# Reshaping a minibinder against the phosphohistidine phosphatase SixA

Our target is SixA, a phosphohistidine phosphatase from Anaerolineae.

Target sequence: MKLYFVRHGKAQTADGSIPDHDRQLTTDGAARMQTEARVMARLGIKPDRIYSSPRVRALQTAEIIGKAVKTPVEIREEVNFDFDMSAVKALTQGLANEAEIMFVGHNPSMEVVLHQLTGADVMMKVGSLARVDTSTPNSAQHGYLIWLIAPRVFDALAK

The site is built mostly from loops and helices. It includes acidic residues (Glu77, Asp82, Asp84, Glu111, Asp121), nonpolar ones (Phe81, Pro108, Val112) and a cluster of arginines (Arg7, Arg23, Arg57).

We begin with this 91-residue minibinder: MSPEERRLLEGLVKAIAYLARNPERLIRLLVSLDEEGVPREEFLRVLEKFPEPGRLAEVAREVAREVKNPSQREFLIRIAERLERAAARSQ

Predicted structure:
């Protein structure tokens, strides 16, 4: 399988003025995610499934990507802050070995899952994309980190 | 606290425990958590149970000197102060 991990784009500051679940991408954060999503489409990224955290900033990120790569977005509570290897197993269970799945969510859970899959210590900035190739998505010994694309690399590719 | 919030905080504790082998990395991830909008007071209570909170507080203060964003710096100082109080209690 190809597993894609996206940390949501830049969101409104957490200052307590709104419930955290409802914090949105900033205008700049949404515009940057639209640019990144166009680059993802040009790279041929077309997941079979996009699973999003229910938090609005993650869902907005996922829907921007889903529109660009023409994949519908599905909200999954399992992709929230407590995303873990059991969630990866549950969300990939019964899918074909060649399936391509994108998760749109949060840190530090994404960095932990990436480390458990690949052994790599990665830094997931907002709007970063990682790709892991694995034959068994819940096996820590069999994932290969193929890409880690930070936002500034997306900016360079969009030029 | 609601059962959903407790579950989410327990997930964060597991992630922190997994990453705790590198205190500097853990502290940099905590700056990232501020951007995620994790409930700060509940998260700080979880951090008080971290092994060797005095060492983690030192790292938090070092990272705070490097961070350019004033809100993130203030959060790191609050983390350090909370951890220093926790270290004093476990003497």
């Amino acid at each position: 399988m190809k597993l894609y991990f996206v940390r949501h784009g830049k969101a409104q500051t957490a200052d307590g003025s709104i419930p955290d679940h409802d914090r949105q991408l900033t205008t700049d954060g949404a515009a940057r995610m639209q640019t990144e999503a166009r680059v993802m489409a040009r790279l041929g990224i077309k997941p079979d499934r996009i699973y999003s955290s229910p938090r609005v900033r993650a869902l907005q990120t996922a829907e921007i990507i889903g529109k660009a790569v023409k994949t519908p977005v599905e909200i999954r509570e399992e992709v929230n802050f407590d995303f873990d290897m059991s969630a990866v197993k549950a969300l990939t269970q019964g899918l074909a070995n060649e399936a391509e799945i994108m998760f749109v969510g949060h840190n530090p859970s994404m960095e932990v899952v990436l480390h458990q899959l690949t052994g790599a210590d990665v830094m997931m900035k907002v709007g970063s994309l990682a790709r892991v190739d694995t034959s068994t998505p819940n096996s820590a010994q069999h994932g290969y980190l193929i890409w880690l694309i930070a936002p500034r690399v997306f900016d360079a590719l969009a030029k | 606290m609601s059962p959903e919030e407790r579950r989410l905080l327990e997930g964060l504790v597991k992630a922190i425990a997994y990453l705790a082998r590198n205190p500097e990395r853990l502290i940099r991830l905590l700056v990232s958590l501020d951007e995620e909008g994790v409930p700060r007071e509940e998260f700080l209570r979880v951090l008080e149970k971290f092994p060797e909170p005095g060492r983690l507080a030192e790292v938090a203060r070092e990272v705070a000197r490097e961070v350019k964003n004033p809100s993130q710096r203030e959060f790191l100082i609050r983390i350090a102060e909370r951890l220093e109080r926790a270290a004093a209690r476990s003497q």

It meets the target with its first two helices and the loop that follows them. Every structure and every effect on binding here is computed, not measured. We compare each mutant with the parent, meaning the best design so far.

## Leu8Phe + Leu29Tyr + Ser32Arg

This triple substitution is predicted to be advantageous. In the binder's loop, Ser32 hydrogen-bonds to target Arg7, whereas Arg32 forms a salt bridge with target Glu111 and lies against Met123. On the first helix, Leu8 touches target Asn80, Phe81 and Asp82, while Phe8 settles on Phe81 alone. Tyr29 keeps the leucine's contact with target Pro108.

The new charge pair and aromatic packing are both plausible gains, but the whole binder also shifts, so we cannot credit any one substitution. This mutant becomes the parent.

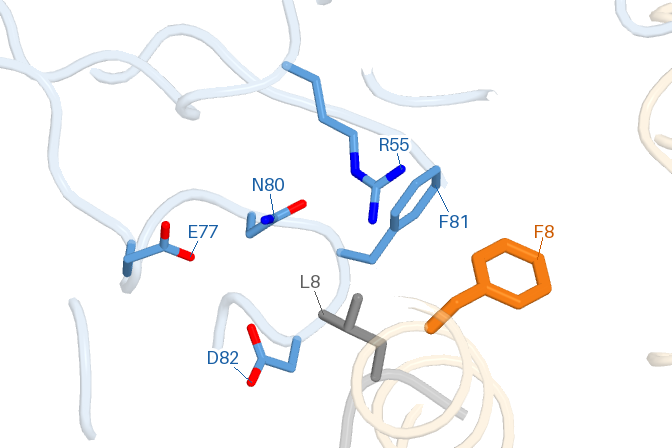
Leu8Phe near target Asn80, Phe81 and Asp82, with the old side chain gray, the new one orange and target residues blue. Each close-up shows one of several predicted models, with close polar atoms joined by dashes; the discussion ignores those that don't recur across predictions.

## Leu12Tyr + Leu19Met

Predicted binding is weaker with this pair. Both positions sit on the binder's first helix, where Leu12 has no steady target contact and Leu19 only grazes target Val112. The mutant yields no reliable pose, so the contacts cannot explain the loss.

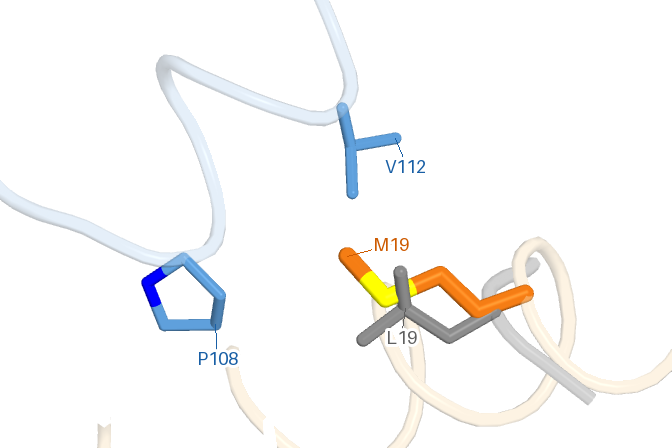
Leu19Met beside target Pro108 and Val112.

## Arg32Lys + Glu36Tyr

These two loop substitutions are predicted to be damaging. Lys32 keeps the positive charge but holds neither target Glu111 nor Met123, suggesting that arginine's reach and flat guanidinium group matter. Position 36 trades a salt bridge with target Arg7 for packing and a hydrogen bond at target Asp20. The binder also moves, and its Tyr18 loses a hydrogen bond to target His115.

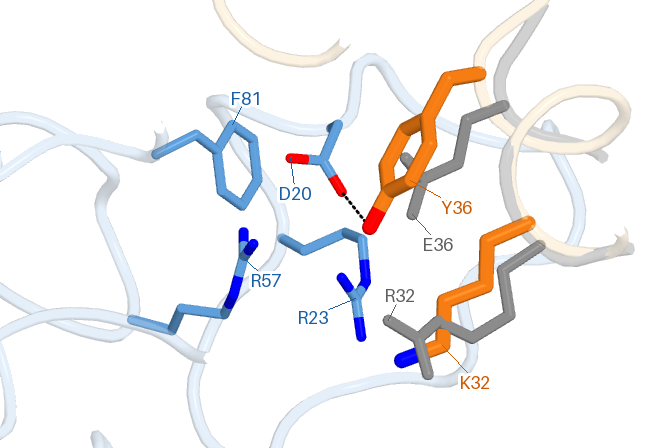
Glu36Tyr and Arg32Lys near target Asp20, Arg23, Arg57 and Phe81, with the old binder laid onto the new pose.

## Glu4Lys + Arg25Lys

Here predicted binding is much weaker, and no dependable pose emerges. In the parent, Glu4 on the first helix brushes target Arg55, so a lysine could bring like charges together. Arg25, on the second helix, pairs with target Asp121 and hydrogen-bonds to His115, a double role that lysine may struggle to fill. Either change could be responsible.

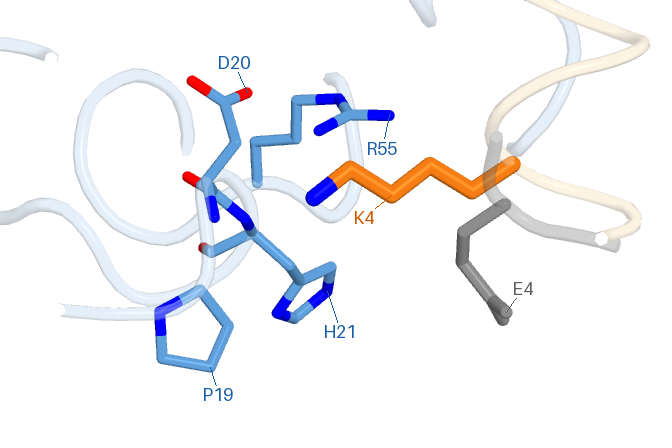
Glu4Lys near target Asp20, His21 and Arg55.

## Leu19Met + Leu33Glu

This combination is predicted to be advantageous. The longer, flexible Met19 rests against target Val112, which leucine hardly reaches. In the loop, Leu33 has no steady partner, but Glu33 forms a salt bridge with target Arg7. The binder's Arg25 also exchanges its hydrogen bond to target His115 for a salt bridge with Glu111.

We carry both substitutions forward. Since Met19 also appears in the weaker mutant with Tyr12, suspicion for that loss now leans toward the tyrosine.

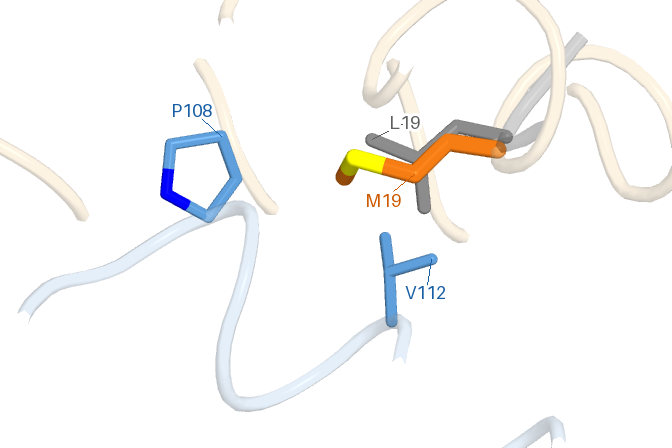
Leu19Met alongside target Pro108 and Val112.

## Ala15Met + Arg32Phe + Glu36Gln

The prediction for this mutant is much weaker binding, with no trustworthy pose. Ala15, on the first helix, sits against target Pro108, where methionine may not fit. Phe32 cannot form the salt bridge to target Glu111. In the current parent, Glu36 pairs with target Arg7 and Arg57 and hydrogen-bonds to His8 and His106, and glutamine removes its charge. We cannot separate these three changes.

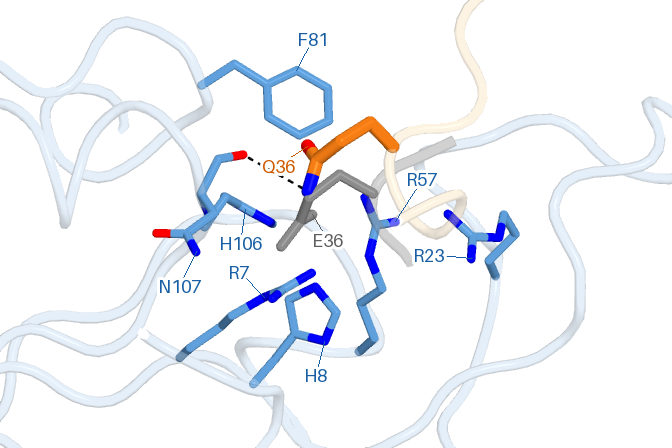
Glu36Gln among target Arg7, His8, Arg57 and His106.

## Leu12Tyr + Lys68Arg

Together, these substitutions are predicted to be damaging. Binder position 68 lies in a loop and has no steady target contact with either side chain. Leu12 just skims target Pro108, while Tyr12 presses on both Pro108 and Phe81.

That looks like a gain, but the binder's Glu4 loses its salt bridge with target Arg55, and its Arg7 loses a hydrogen bond to the backbone of target Glu77. The bulky ring may be unsettling the start of the helix.

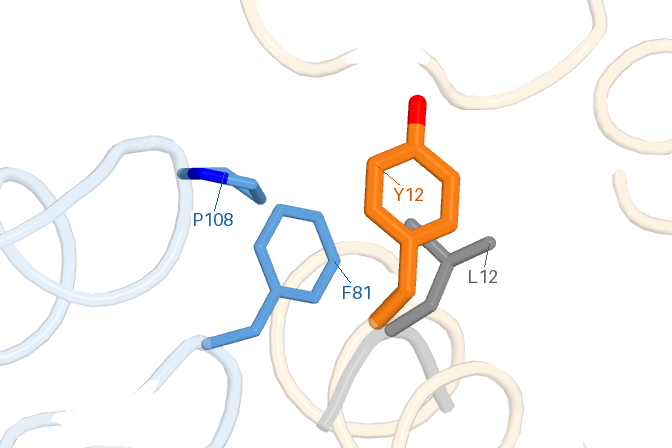
Leu12Tyr next to target Phe81 and Pro108.

## Arg7Ala + Gly37Val

This pair is predicted to be severely damaging. The binder's Arg7, on the first helix, forms salt bridges with target Glu77 and Asp82 and packs against Asn80. Alanine has neither the charge nor the length for this, and the pose shifts. Val37 loses the glycine's faint contacts and may also restrict the loop. Removing the arginine is the likelier cause, though it is not tested alone.

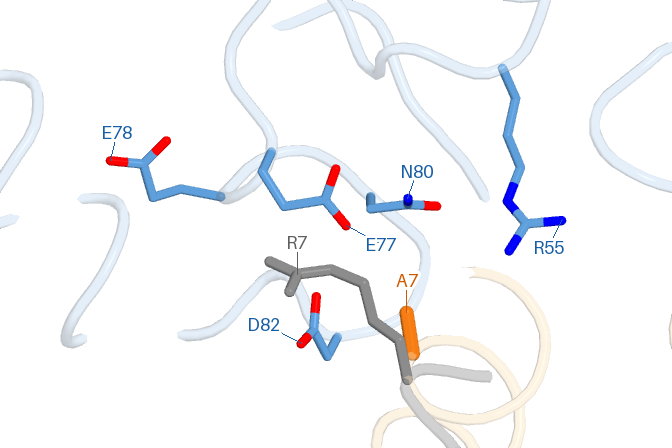
Arg7Ala in the binder, facing target Glu77, Asn80 and Asp82.

## Lys14His + Tyr18Trp

With these two changes to the first helix, predicted binding is far weaker and the pose becomes uncertain. Lys14 pairs with target Asp84 and hydrogen-bonds to the backbone of Asp82, a poor job for the shorter, mostly neutral histidine. Tyr18 lies across target Val112, His115 and Gln116 and hydrogen-bonds to His115. Tryptophan is still aromatic, but it is larger and lacks the hydroxyl.

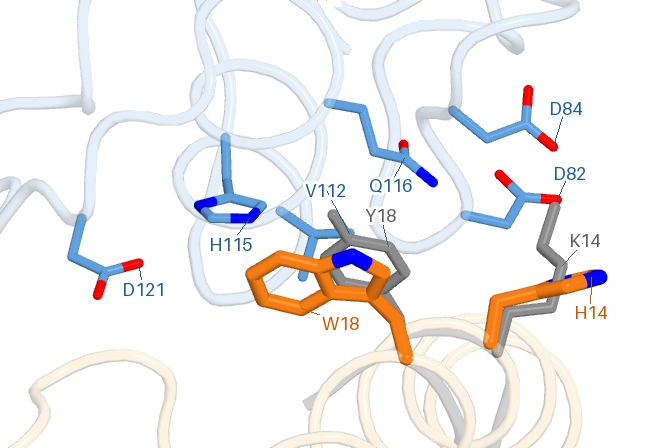
Tyr18Trp and Lys14His near target Asp82, Asp84, Val112, His115 and Gln116.

## Arg7Ala + Tyr18Arg + Arg32Asn

This mutant is predicted to bind much more weakly, and the model cannot place it with confidence. Ala7 gives up the charge that meets target Glu77 and Asp82, and Asn32 gives up the one that meets Glu111. Arg18 puts a charge where a ring covers the nonpolar target Val112. Probably too many anchors go at once.

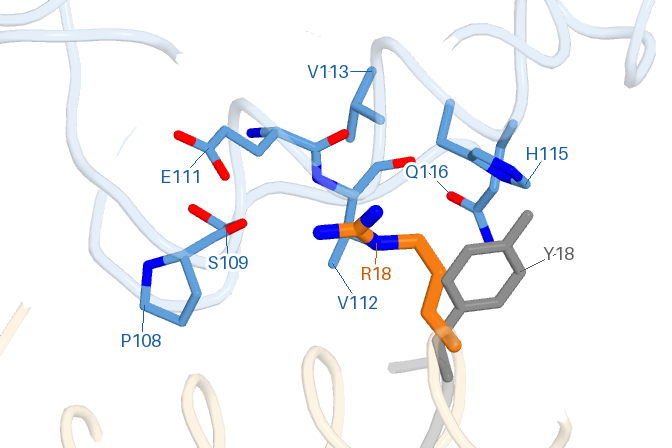
Tyr18Arg near target Val112, His115 and Gln116, with the mutant laid onto the parent's pose.

## Arg32Tyr + Glu36Asp

These loop substitutions are predicted to be strongly damaging. Tyr32 finds no steady partner, so the arginine's contacts with target Glu111 and Met123 disappear. Asp36 still pairs with target Arg7 but, one carbon shorter than glutamate, no longer engages Arg57, His8 or His106. Farther away, the binder's Lys14 loses its hydrogen bond to the backbone of target Asp82.

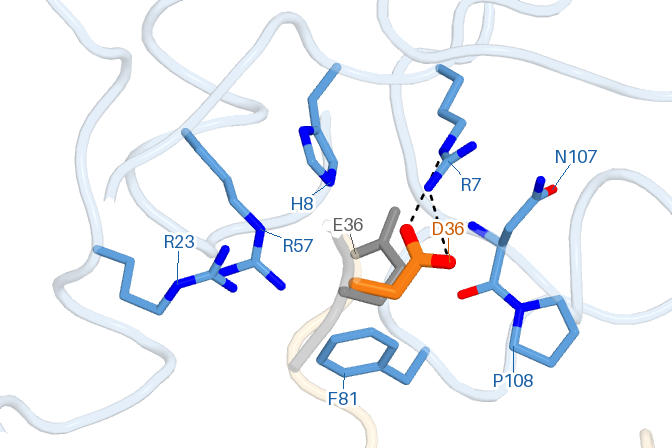
Glu36Asp near target Arg7, His8, Arg23 and Arg57.

## Phe8Ile + Tyr18Val + Tyr29Phe

Predicted binding is again much weaker. Ile8 still touches target Phe81, though without an aromatic ring. Val18 keeps target Val112 and Gln116 but loses His115 entirely, and Phe29 keeps target Pro108 but loses Asn107. The binder's Arg25 also lets go of target Glu111. Greasy contact alone seems insufficient, and the tyrosine hydroxyls or ring sizes may matter.

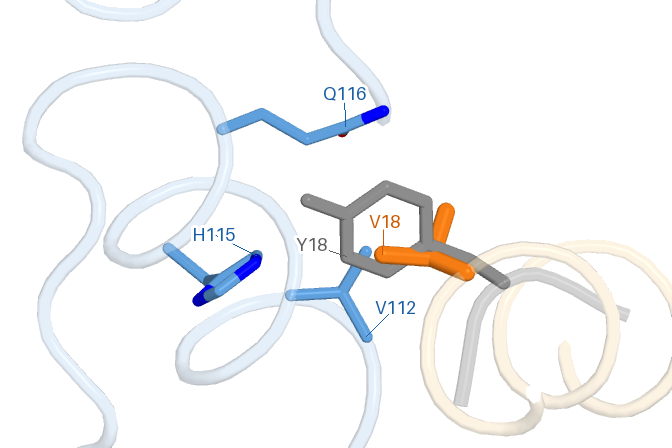
Tyr18Val against target Val112, His115 and Gln116.

## Arg7Asp + Arg32Ser + Gly37Val

This trio is predicted to be highly damaging and gives no credible pose. Asp7 would face target Glu77 and Asp82 with the same negative charge, so repulsion is a reasonable explanation. Ser32 also forfeits the salt bridge to target Glu111, and Val37 again replaces the loop's flexible glycine.

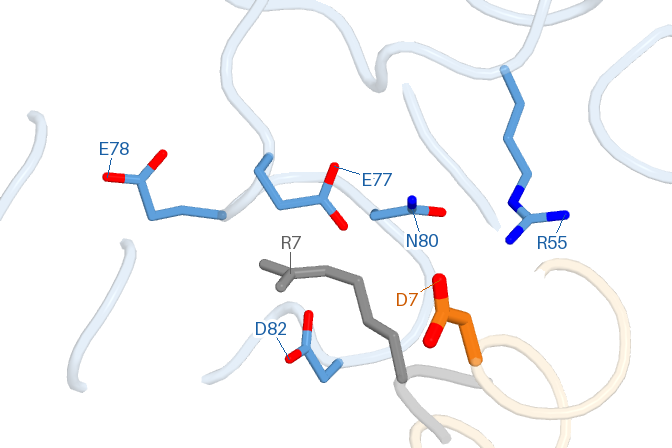
Arg7Asp in the binder, near target Glu77, Asn80 and Asp82.

## Phe8Ala + Tyr29Ala

Removing both rings makes predicted binding far weaker. Ala8 still touches target Phe81, but Ala29 reaches neither Asn107 nor Pro108. The binder slides, breaking the salt bridges from its Glu4 to target Arg55 and from its Arg7 to target Glu77. We can infer that one or both rings help position the helices for their charge pairs.

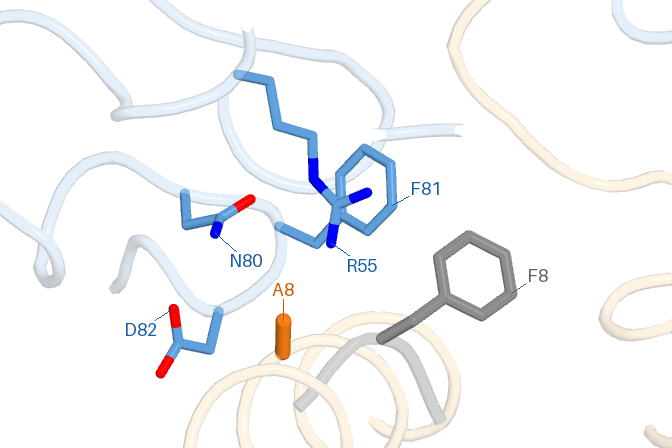
Phe8Ala near target Asn80, Phe81 and Asp82.

## Glu4Asp + Glu36Leu

This pair is predicted to be advantageous. Asp4 keeps the salt bridge to target Arg55. Leu36 abandons the glutamate's whole polar network and only brushes target Arg7, Asn107 and Pro108. The binder's Glu33 loses its salt bridge with target Arg7, while the backbone of its Glu35 gains a hydrogen bond to that residue.

The contacts do not readily explain the improvement. Perhaps burying a glutamate costs more in lost hydration than its partners repay, or the loop sits better without it. This mutant becomes the parent.

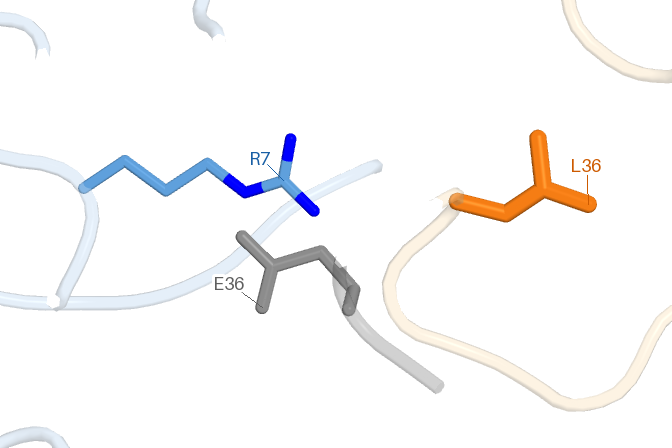
Glu36Leu near target Arg7, with the old binder laid onto the new pose.

## Leu12Tyr + Lys14Arg + Leu36Glu

These three substitutions are predicted to weaken binding greatly. The restored Glu36 does not recover its old network and only skims target His8, Arg23, Arg57 and their neighbors. Arg14 loses the lysine's salt bridge with target Asp84. Tyr12 leans on target Phe81 and Pro108, while the binder's Met19 loses its own contact with Pro108. The Glu35 backbone bond to target Arg7 goes too.

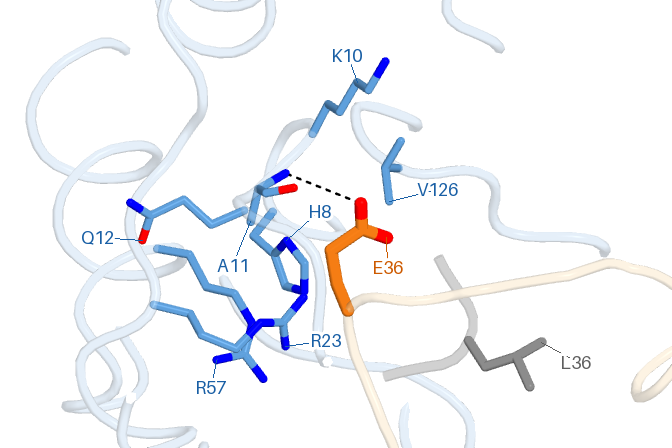
Leu36Glu near target His8, Lys10, Arg23 and Arg57, with the old binder laid onto the new pose.

## Lys14Arg + Leu36Glu

Without the tyrosine, predicted binding is still much weaker. This time Arg14 reproduces the lysine's bonds to target Asp82 and Asp84, which points toward position 36 as the problem. Glu36 merely rests against target Lys10, and the binder's Glu35 again loses its backbone bond to target Arg7.

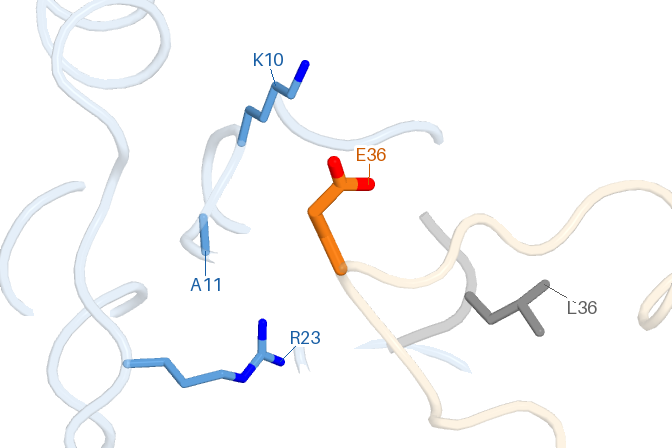
Leu36Glu near target Lys10, Ala11 and Arg23, with the old binder laid onto the new pose.

## Leu12Tyr + Leu36Glu

This pairing is also predicted to be severely damaging, even though Glu36 forms a salt bridge with target Arg7. Tyr12 contacts target Pro108 and appears to displace the binder's Met19 from it. The Glu35 backbone bond is lost once more. Leu36Glu is never tested alone, but it is the one substitution shared by these three large losses.

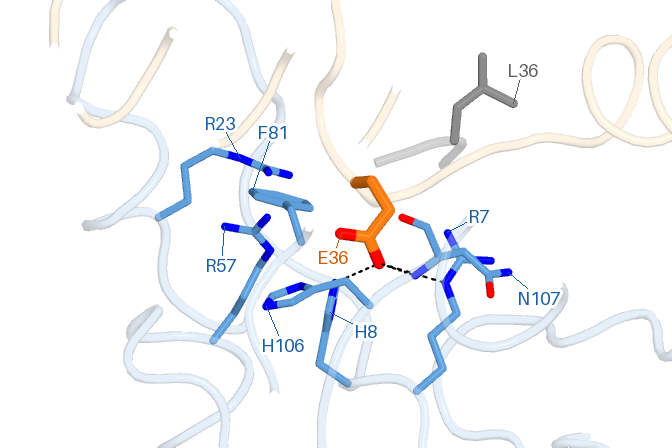
Leu36Glu among target Arg7, His8, Arg57 and His106, with the old binder laid onto the new pose.

## What the target wants from a binder

The best design carries Glu4Asp + Leu8Phe + Leu19Met + Leu29Tyr + Ser32Arg + Leu33Glu + Glu36Leu. Its predicted binding is much stronger than that of the starting design, and its interface is modelled with confidence.

Final sequence: MSPDERRFLEGLVKAIAYMARNPERLIRYLVREDELGVPREEFLRVLEKFPEPGRLAEVAREVAREVKNPSQREFLIRIAERLERAAARSQ

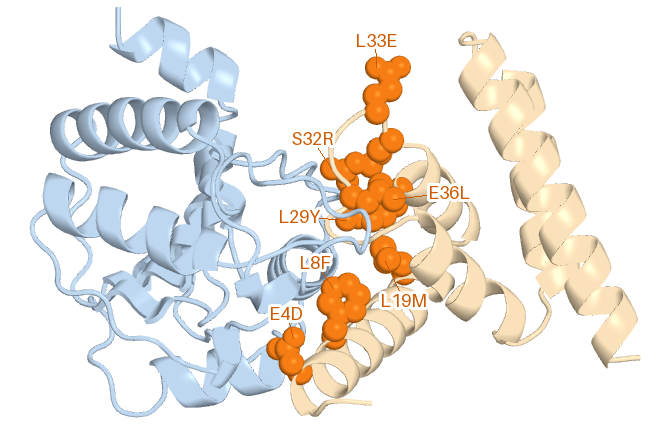
The final complex, with the target pale blue, the binder pale orange and side chains that differ from the start as orange spheres.

Because the substitutions come in groups, lessons about single positions are inferences. The predictions favor long, positive side chains facing the target's acids: binder Arg7 at Glu77 and Asp82, Lys14 at Asp84, Arg25 at Glu111 and Asp121, and Arg32 at Glu111. An acid at binder position 4 complements target Arg55.

Between these charges, they favor well-fitted packing. Binder Phe8 meets target Phe81, while a small Ala15, a flexible Met19 and an aromatic Tyr29 gather around target Pro108. Binder Tyr18 covers target Val112 and hydrogen-bonds to His115.

In the loop, they favor leucine at position 36, with neighboring binder residues engaging target Arg7: Asp34 through a salt bridge and Glu35 through its backbone.

The predictions argue against removing or reversing the anchoring charges, swapping Arg25 or Arg32 for lysine, trimming the aromatic rings, replacing Tyr18 and putting tyrosine at position 12. They also caution against judging a side chain by its contacts alone, since the best design does without the richly connected Glu36.